The target is a DUF1795 domain-containing protein.

Target sequence: MPMSRSSRGGLPILVTGMLLCGPASAGSPVQHYSNDRFGFSVDLPAELIAEPPPDNGDGQAFHAPDNTLRVTVSGLNNALDQTLTDFIASDRARCRHQPPDYLLERPDRIVFSCMTADGILYQKTIRSGRGTDTAFVSLRIRYPASEKARWQAAVVTASNTFRILASARER

Starting nanobody, numbered sequentially along the chain: QLQLVESGGGLVQAGGSMRLSCAASGFRWFEVMGWHRQAPGKQRELVAKISDDGTYYDDSVKGRFTISRDNTKNTVYLQMNSLKVEDTAVYYCVAVASRGGVSYNYWGQGTQVTVSS

The two are predicted to dock like this:
Amino acid sequence: MPMSRSSRGGLPILVTGMLLCGPASAGSPVQHYSNDRFGFSVDLPAELIAEPPPDNGDGQAFHAPDNTLRVTVSGLNNALDQTLTDFIASDRARCRHQPPDYLLERPDRIVFSCMTADGILYQKTIRSGRGTDTAFVSLRIRYPASEKARWQAAVVTASNTFRILASARER
Amino acid sequence: QLQLVESGGGLVQAGGSMRLSCAASGFRWFEVMGWHRQAPGKQRELVAKISDDGTYYDDSVKGRFTISRDNTKNTVYLQMNSLKVEDTAVYYCVAVASRGGVSYNYWGQGTQVTVSS
């Protein structure tokens, strides 16, 4: 290959770009999960191991190789016309204290985090659709309190990328 | 295994009464339970539901139908009075319950209710 003039001029750019992007370890490796049945997606740490999916395609469970993080993403049709508050009530009741340590309530979503008997629970649930054709999609993340510093960035990334796809919003 | 089993359907004259039952097995606690119905050529619709927070009824059945439950038997009932031909449908029991920290819809197989004039 002639060391093309691009290669000569490209080396400083590539090295400069790599040096500038090196600290962008903010781009930690992720795997992307997408659920066509309920129309949602999320980015999770690439290291997580996907468990066998349920037969009905409602979601996916993942765990860290050392089992210090468990993630479940799932959808559920709102067959009994529940509100978001009603839907998450049993999850929220697992919190050792009320209100949860963290709580964000919006018309179409609720996010909370708290200590449970089994460690920290972080949950984001989004209501999609209109009227009687609504569904709930949920991100549930569990980890020991001792592992919070380790997993905090992954929880933030998962929560920020957990979203309803445009086609599902029209259900 | 978790199952909902409906009973009590059949043929009844208009103005009559019928009671549907839905027994749940393999799971002890349900957050909310209810009944849907699907009339010929119609979409399935929520008829009634019951939770710890109260009851809901579709406008077409208010005052005629009553939902109740017996938590000791994990059973929900639908008492249907003053039945009309328009109430003819397959009635499905439905429940929301958690397993492994995740909520699921459980559906019965349905029971036919036929109201004759």

All structures and effects on binding described here are computational predictions rather than measurements.

## Mutant N105I

N105I appears highly detrimental to predicted binding relative to the starting design, which remains the reference. In CDR3, N105 rests against target L76 and hydrogen-bonds to the backbone of target N77. Isoleucine could offer hydrophobic contact, but its side chain cannot form that bond. This may explain the loss, although the mutant has no reliable bound model to confirm it.

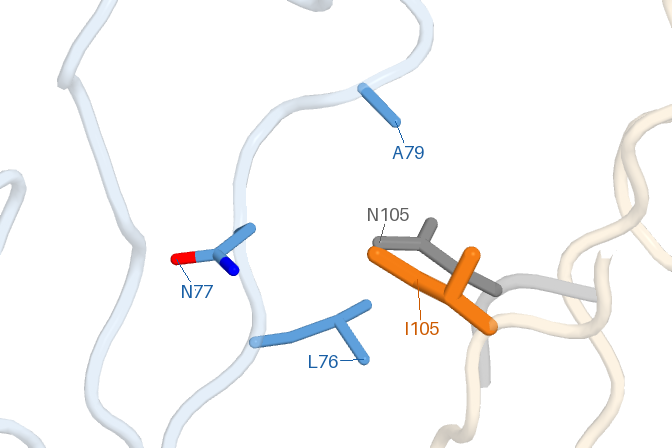
N105I, with the old side chain in gray, the new one in orange, and target residues L76, N77 and A79 in blue. The close-ups each come from a single predicted structure, whose polar contacts are dashed; some don't hold up in repeat predictions, and the text doesn't count them.

## Mutant K49Y

The computed verdict on K49Y is greatly reduced binding. The CDR2 lysine lies against target L80 and donates hydrogen bonds to the target backbone at L80 and D81. A rigid aromatic side chain probably cannot reproduce this arrangement, but the mutant cannot be placed on the target with confidence.

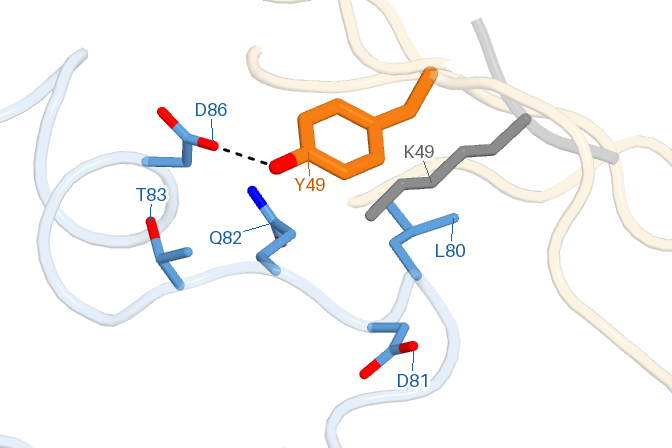
K49Y beside target residues L80, D81, Q82, T83 and D86.

## Mutant R99Y/V102I/Y104R

For the variant combining R99Y, V102I and Y104R in CDR3, we would expect binding on par with that of the reference. Neither residue at position 99 engages the target consistently. I102 keeps the contact with target T72 and adds S74, while R104 forms a salt bridge with target D58 where tyrosine only grazed L76. Losing the hydrogen bond between the binder's G101 backbone and target R140 may offset these gains, and none of the substitutions is retained.

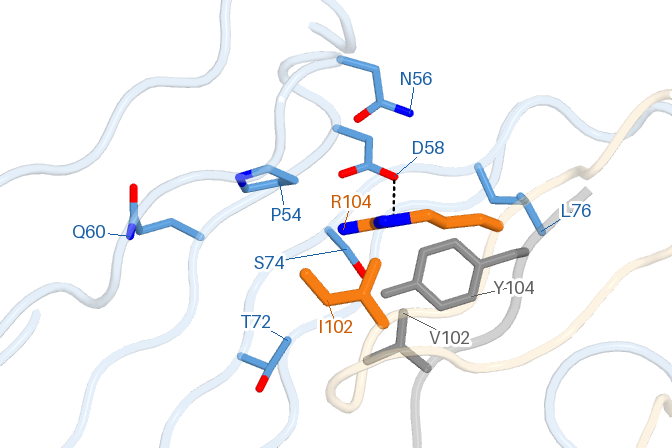
V102I and Y104R near target residues D58, T72, S74 and L76.

## Mutant V102M

V102M appears beneficial to predicted binding, and this mutant becomes the reference. Valine contacts only target T72, whereas methionine also reaches target P54, G59, Q60, A61 and S74. Its longer, flexible side chain seems to cover a surface that valine leaves open. The neighbouring binder residue S103 also gains a hydrogen bond to target R140.

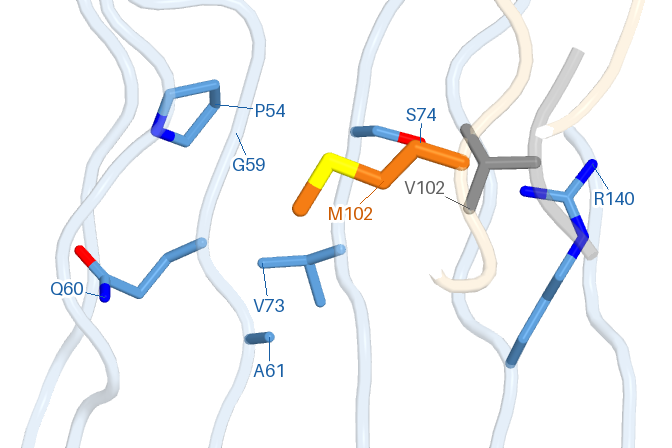
V102M among target residues P54, G59, Q60, A61 and S74.

## Mutant S103R

The modelled verdict on S103R is improved binding, so it joins V102M in the reference. Serine touches target F87 and hydrogen-bonds to target R140. Arginine gives up that bond but lies against target L76 and F87, hydrogen-bonds to S90 and the F87 backbone, and forms a salt bridge with D91. A long aliphatic stem ending in a positive charge plausibly suits this target helix, which presents an aromatic ring close to polar and acidic groups.

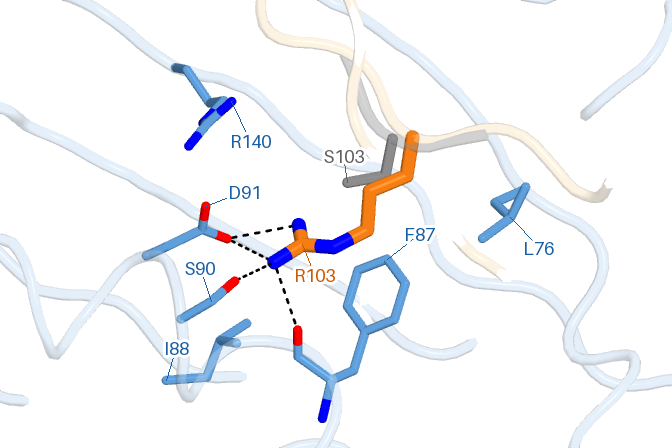
S103R with target residues L76, F87, S90, D91 and R140.

## Mutant G34R

For the G34R variant, we would expect binding to be much weaker than that of the reference. G34 in CDR1 only brushes target L80, and no dependable complex emerges with arginine in its place. One interpretation is that a large, charged residue has no room where the binder closes around that leucine.

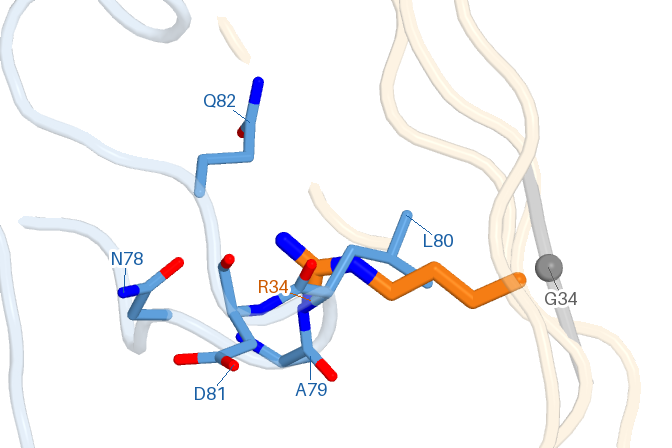
G34R laid onto the pose of the reference, beside target residues N78 to Q82.

## Mutant G100N/R103K/Y104M

Together, G100N, R103K and Y104M appear inconsequential for predicted binding, and the reference stands. Lysine loses arginine's contact with target L76 but preserves its interactions with target F87, S90 and D91, which suggests that either cation can serve here. Binder positions 100 and 104 stay at the margin of the interface. Target T72 loses its contact with binder M102 and gains a hydrogen bond to the backbone of binder G101.

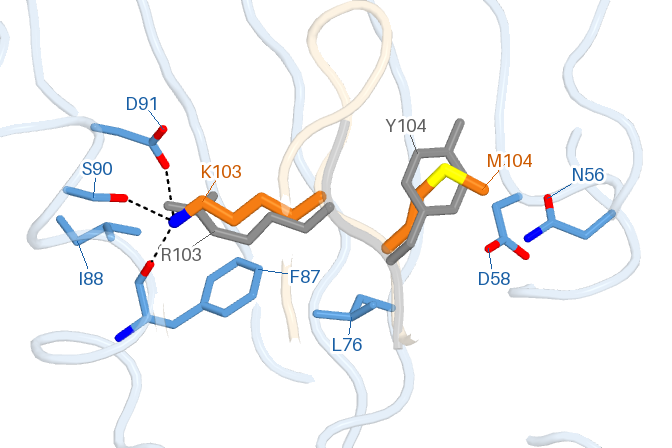
R103K and Y104M near target residues D58, L76, F87, S90 and D91.

## Mutant E31T

The computed verdict on E31T is essentially unchanged binding, and it is not carried forward. In the current reference, this CDR1 glutamate only skims target F87 and S90, and threonine is similarly peripheral beside S90. Contacts gained elsewhere, including those of binder M102 and Y104 with target P54, bring no evident advantage.

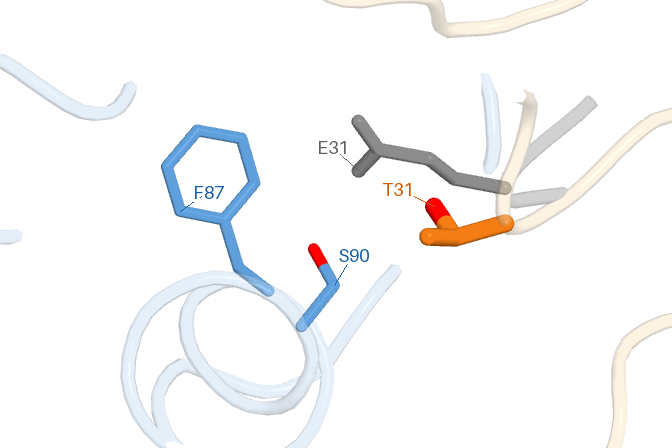
E31T beside target residues F87 and S90.

## Mutant G34A/R103Q/Y104R

With G34A, R103Q and Y104R combined, we would expect far weaker binding than for the reference. Q103 still touches target F87 and bonds to target R140, but loses the hydrogen bonds and salt bridge to the helix. A34, like glycine, hardly meets target L80, yet binder L46 and K49 no longer pack against that leucine. New salt bridges from R104 to target D55 and D58 do not compensate. Either the change at the helix or the loosening around the leucine could contribute, and this mutant cannot separate them.

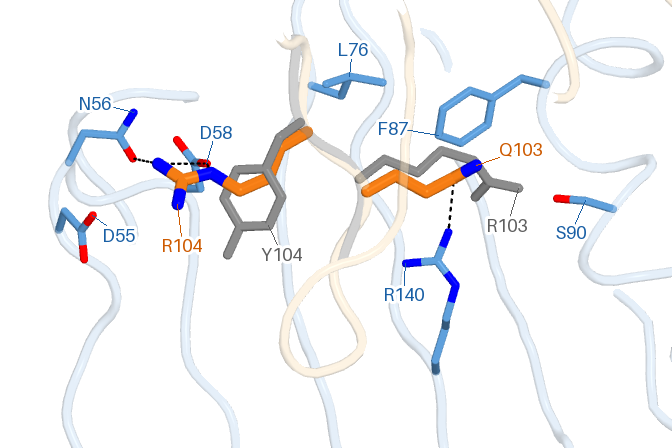
R103Q and Y104R with target residues D55, N56, D58, F87 and R140.

## Mutant R103L

R103L appears detrimental to modelled binding. Leucine retains contact with target F87 but loses L76, the hydrogen bonds to the target helix and the salt bridge with D91. The backbone bond from binder G101 to target R140 also disappears. Hydrophobic contact with the aromatic ring therefore seems to be only part of what arginine provides.

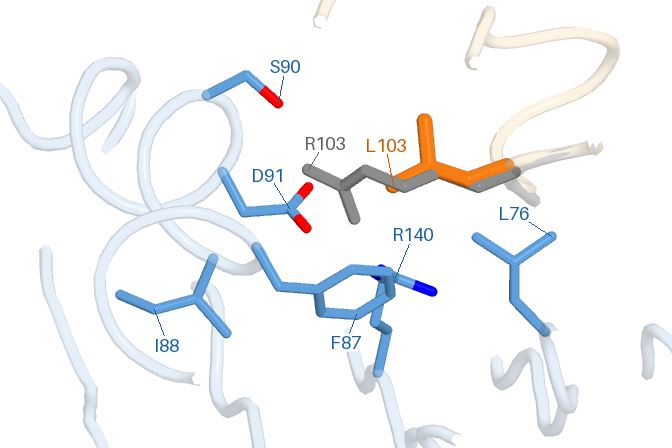
R103L with target residues L76, F87, S90, D91 and R140.

## Mutant V94M

The predicted verdict on V94M is reduced binding. At the base of CDR3, valine sits against target L80, and methionine keeps this contact while adding target A79. The local contacts thus do not explain the result. Crowding is a possible cause, as is repulsion between binder R103 and target R140, which lie close together in this mutant.

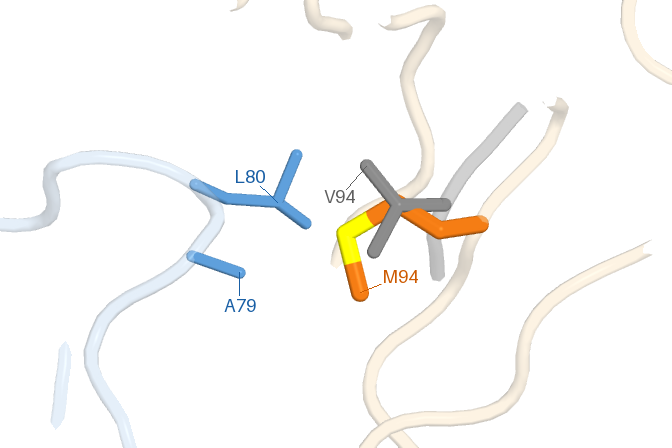
V94M beside target residues A79 and L80.

## Mutant Y56S/S98Y/Y104H

For the variant carrying Y56S, S98Y and Y104H, we would expect binding to be stronger than that of the reference, which it replaces. Y98 hydrogen-bonds to target D91, where serine made no lasting contact. H104 lies against target D58 and hydrogen-bonds to it, where tyrosine only grazed the surface. Position 56 in CDR2 has no stable target contact before or after. The new bonds to acidic residues offer a reasonable explanation, but no single substitution can be credited.

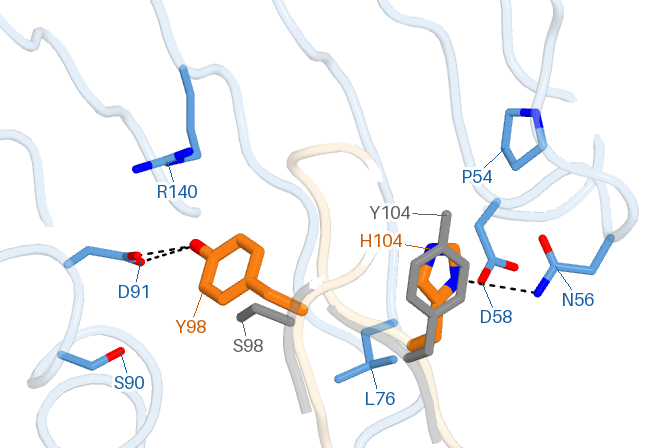
Y104H and S98Y near target residues N56, D58, S90 and D91.

## Mutant M102F

M102F appears inconsequential for computed binding, so methionine stays. Phenylalanine covers much the same target patch at P54, G59, Q60 and S74, gaining T72 and losing D58. The site seems to accept a large hydrophobic side chain whether it is flexible or aromatic.

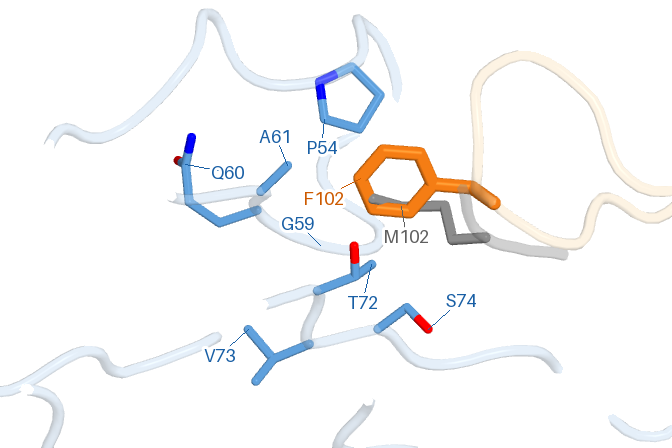
M102F among target residues P54, G59, Q60, T72 and S74.

## Mutant D53I/Y98Q/G101P

The modelled verdict on D53I, Y98Q and G101P together is roughly unchanged binding, and the reference is kept. In CDR2, isoleucine removes a negative charge near target D86 and makes contact with that residue. P101 rests on target T72 and bonds through its backbone to target R140, while Q98 loses tyrosine's hydrogen bond to target D91. These effects may cancel, or each may simply be small.

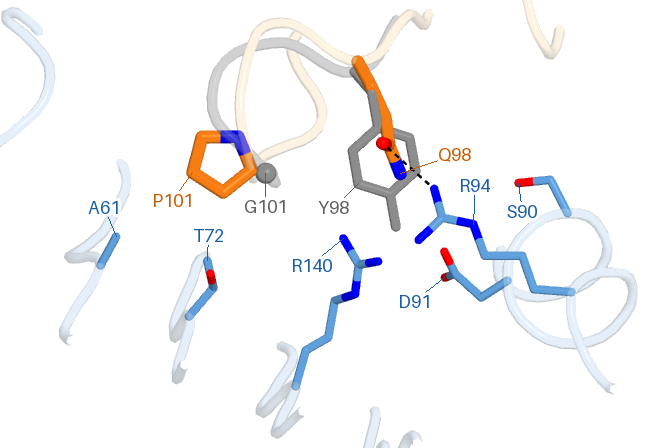
Y98Q and G101P near target residues T72, D91 and R140.

## Mutant K49F

For the K49F variant, we would expect weaker binding than for the reference. Phenylalanine maintains contact with target L80 but cannot hydrogen-bond to the target backbone at L80 and D81. Taken with K49Y, this suggests that the lysine's amino group, on its flexible stem, matters beyond simple packing.

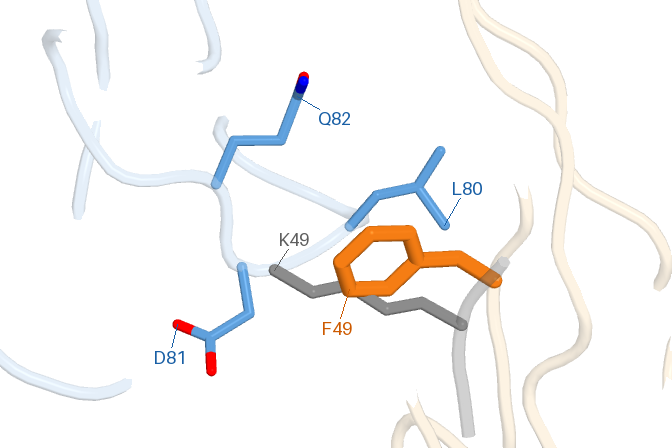
K49F beside target residues L80, D81 and Q82.

## Mutant M33L/Y98E/R103L

The combination of M33L, Y98E and R103L appears detrimental to predicted binding. Position 33 in CDR1 stays in marginal contact with target L80. E98 makes no persistent contact, and L103 keeps only target F87, so both positions release target D91. The result agrees with that of R103L alone, although the share of the other substitutions is unresolved.

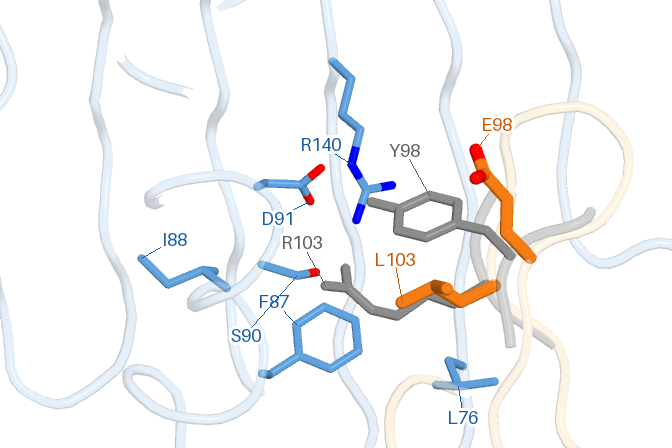
R103L and Y98E with target residues L76, F87, S90 and D91.

## The final design and the target's preferences

The best design carries Y56S, S98Y, V102M, S103R and Y104H. Its interface is modelled with confidence, and its predicted binding is far better than that of the starting nanobody.

Final sequence: QLQLVESGGGLVQAGGSMRLSCAASGFRWFEVMGWHRQAPGKQRELVAKISDDGTSYDDSVKGRFTISRDNTKNTVYLQMNSLKVEDTAVYYCVAVAYRGGMRHNYWGQGTQVTVSS

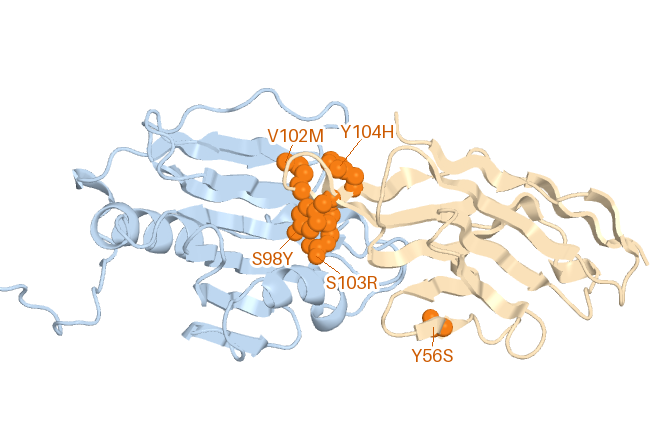
The final complex, with the target in pale blue, the binder in pale orange and side chains that differ from the start as orange spheres.

The predictions favor a binder that preserves a close fit around the target loop from A79 to Q82. Binder V32, L46, K49 and V94 surround target L80, binder W107 covers target A79, and binder H36, K49 and N105 hydrogen-bond to the backbone in and beside this loop. Lysine at 49 and asparagine at 105 are best kept. Aromatic residues at 49, isoleucine at 105, arginine at 34 and methionine at 94 are all disfavored.

The predicted gains center on CDR3. Position 102 favors a large hydrophobic residue, methionine or phenylalanine, against the target surface around G59, Q60 and S74. Position 103 favors a long cation, arginine or probably lysine, that can both lie on target F87 and reach S90 and D91, so neutral replacements are best avoided. Hydrogen-bond donors at 98 and 104, facing target D91 and D58 respectively, also look useful, although the support for them comes only from substitutions made in combination.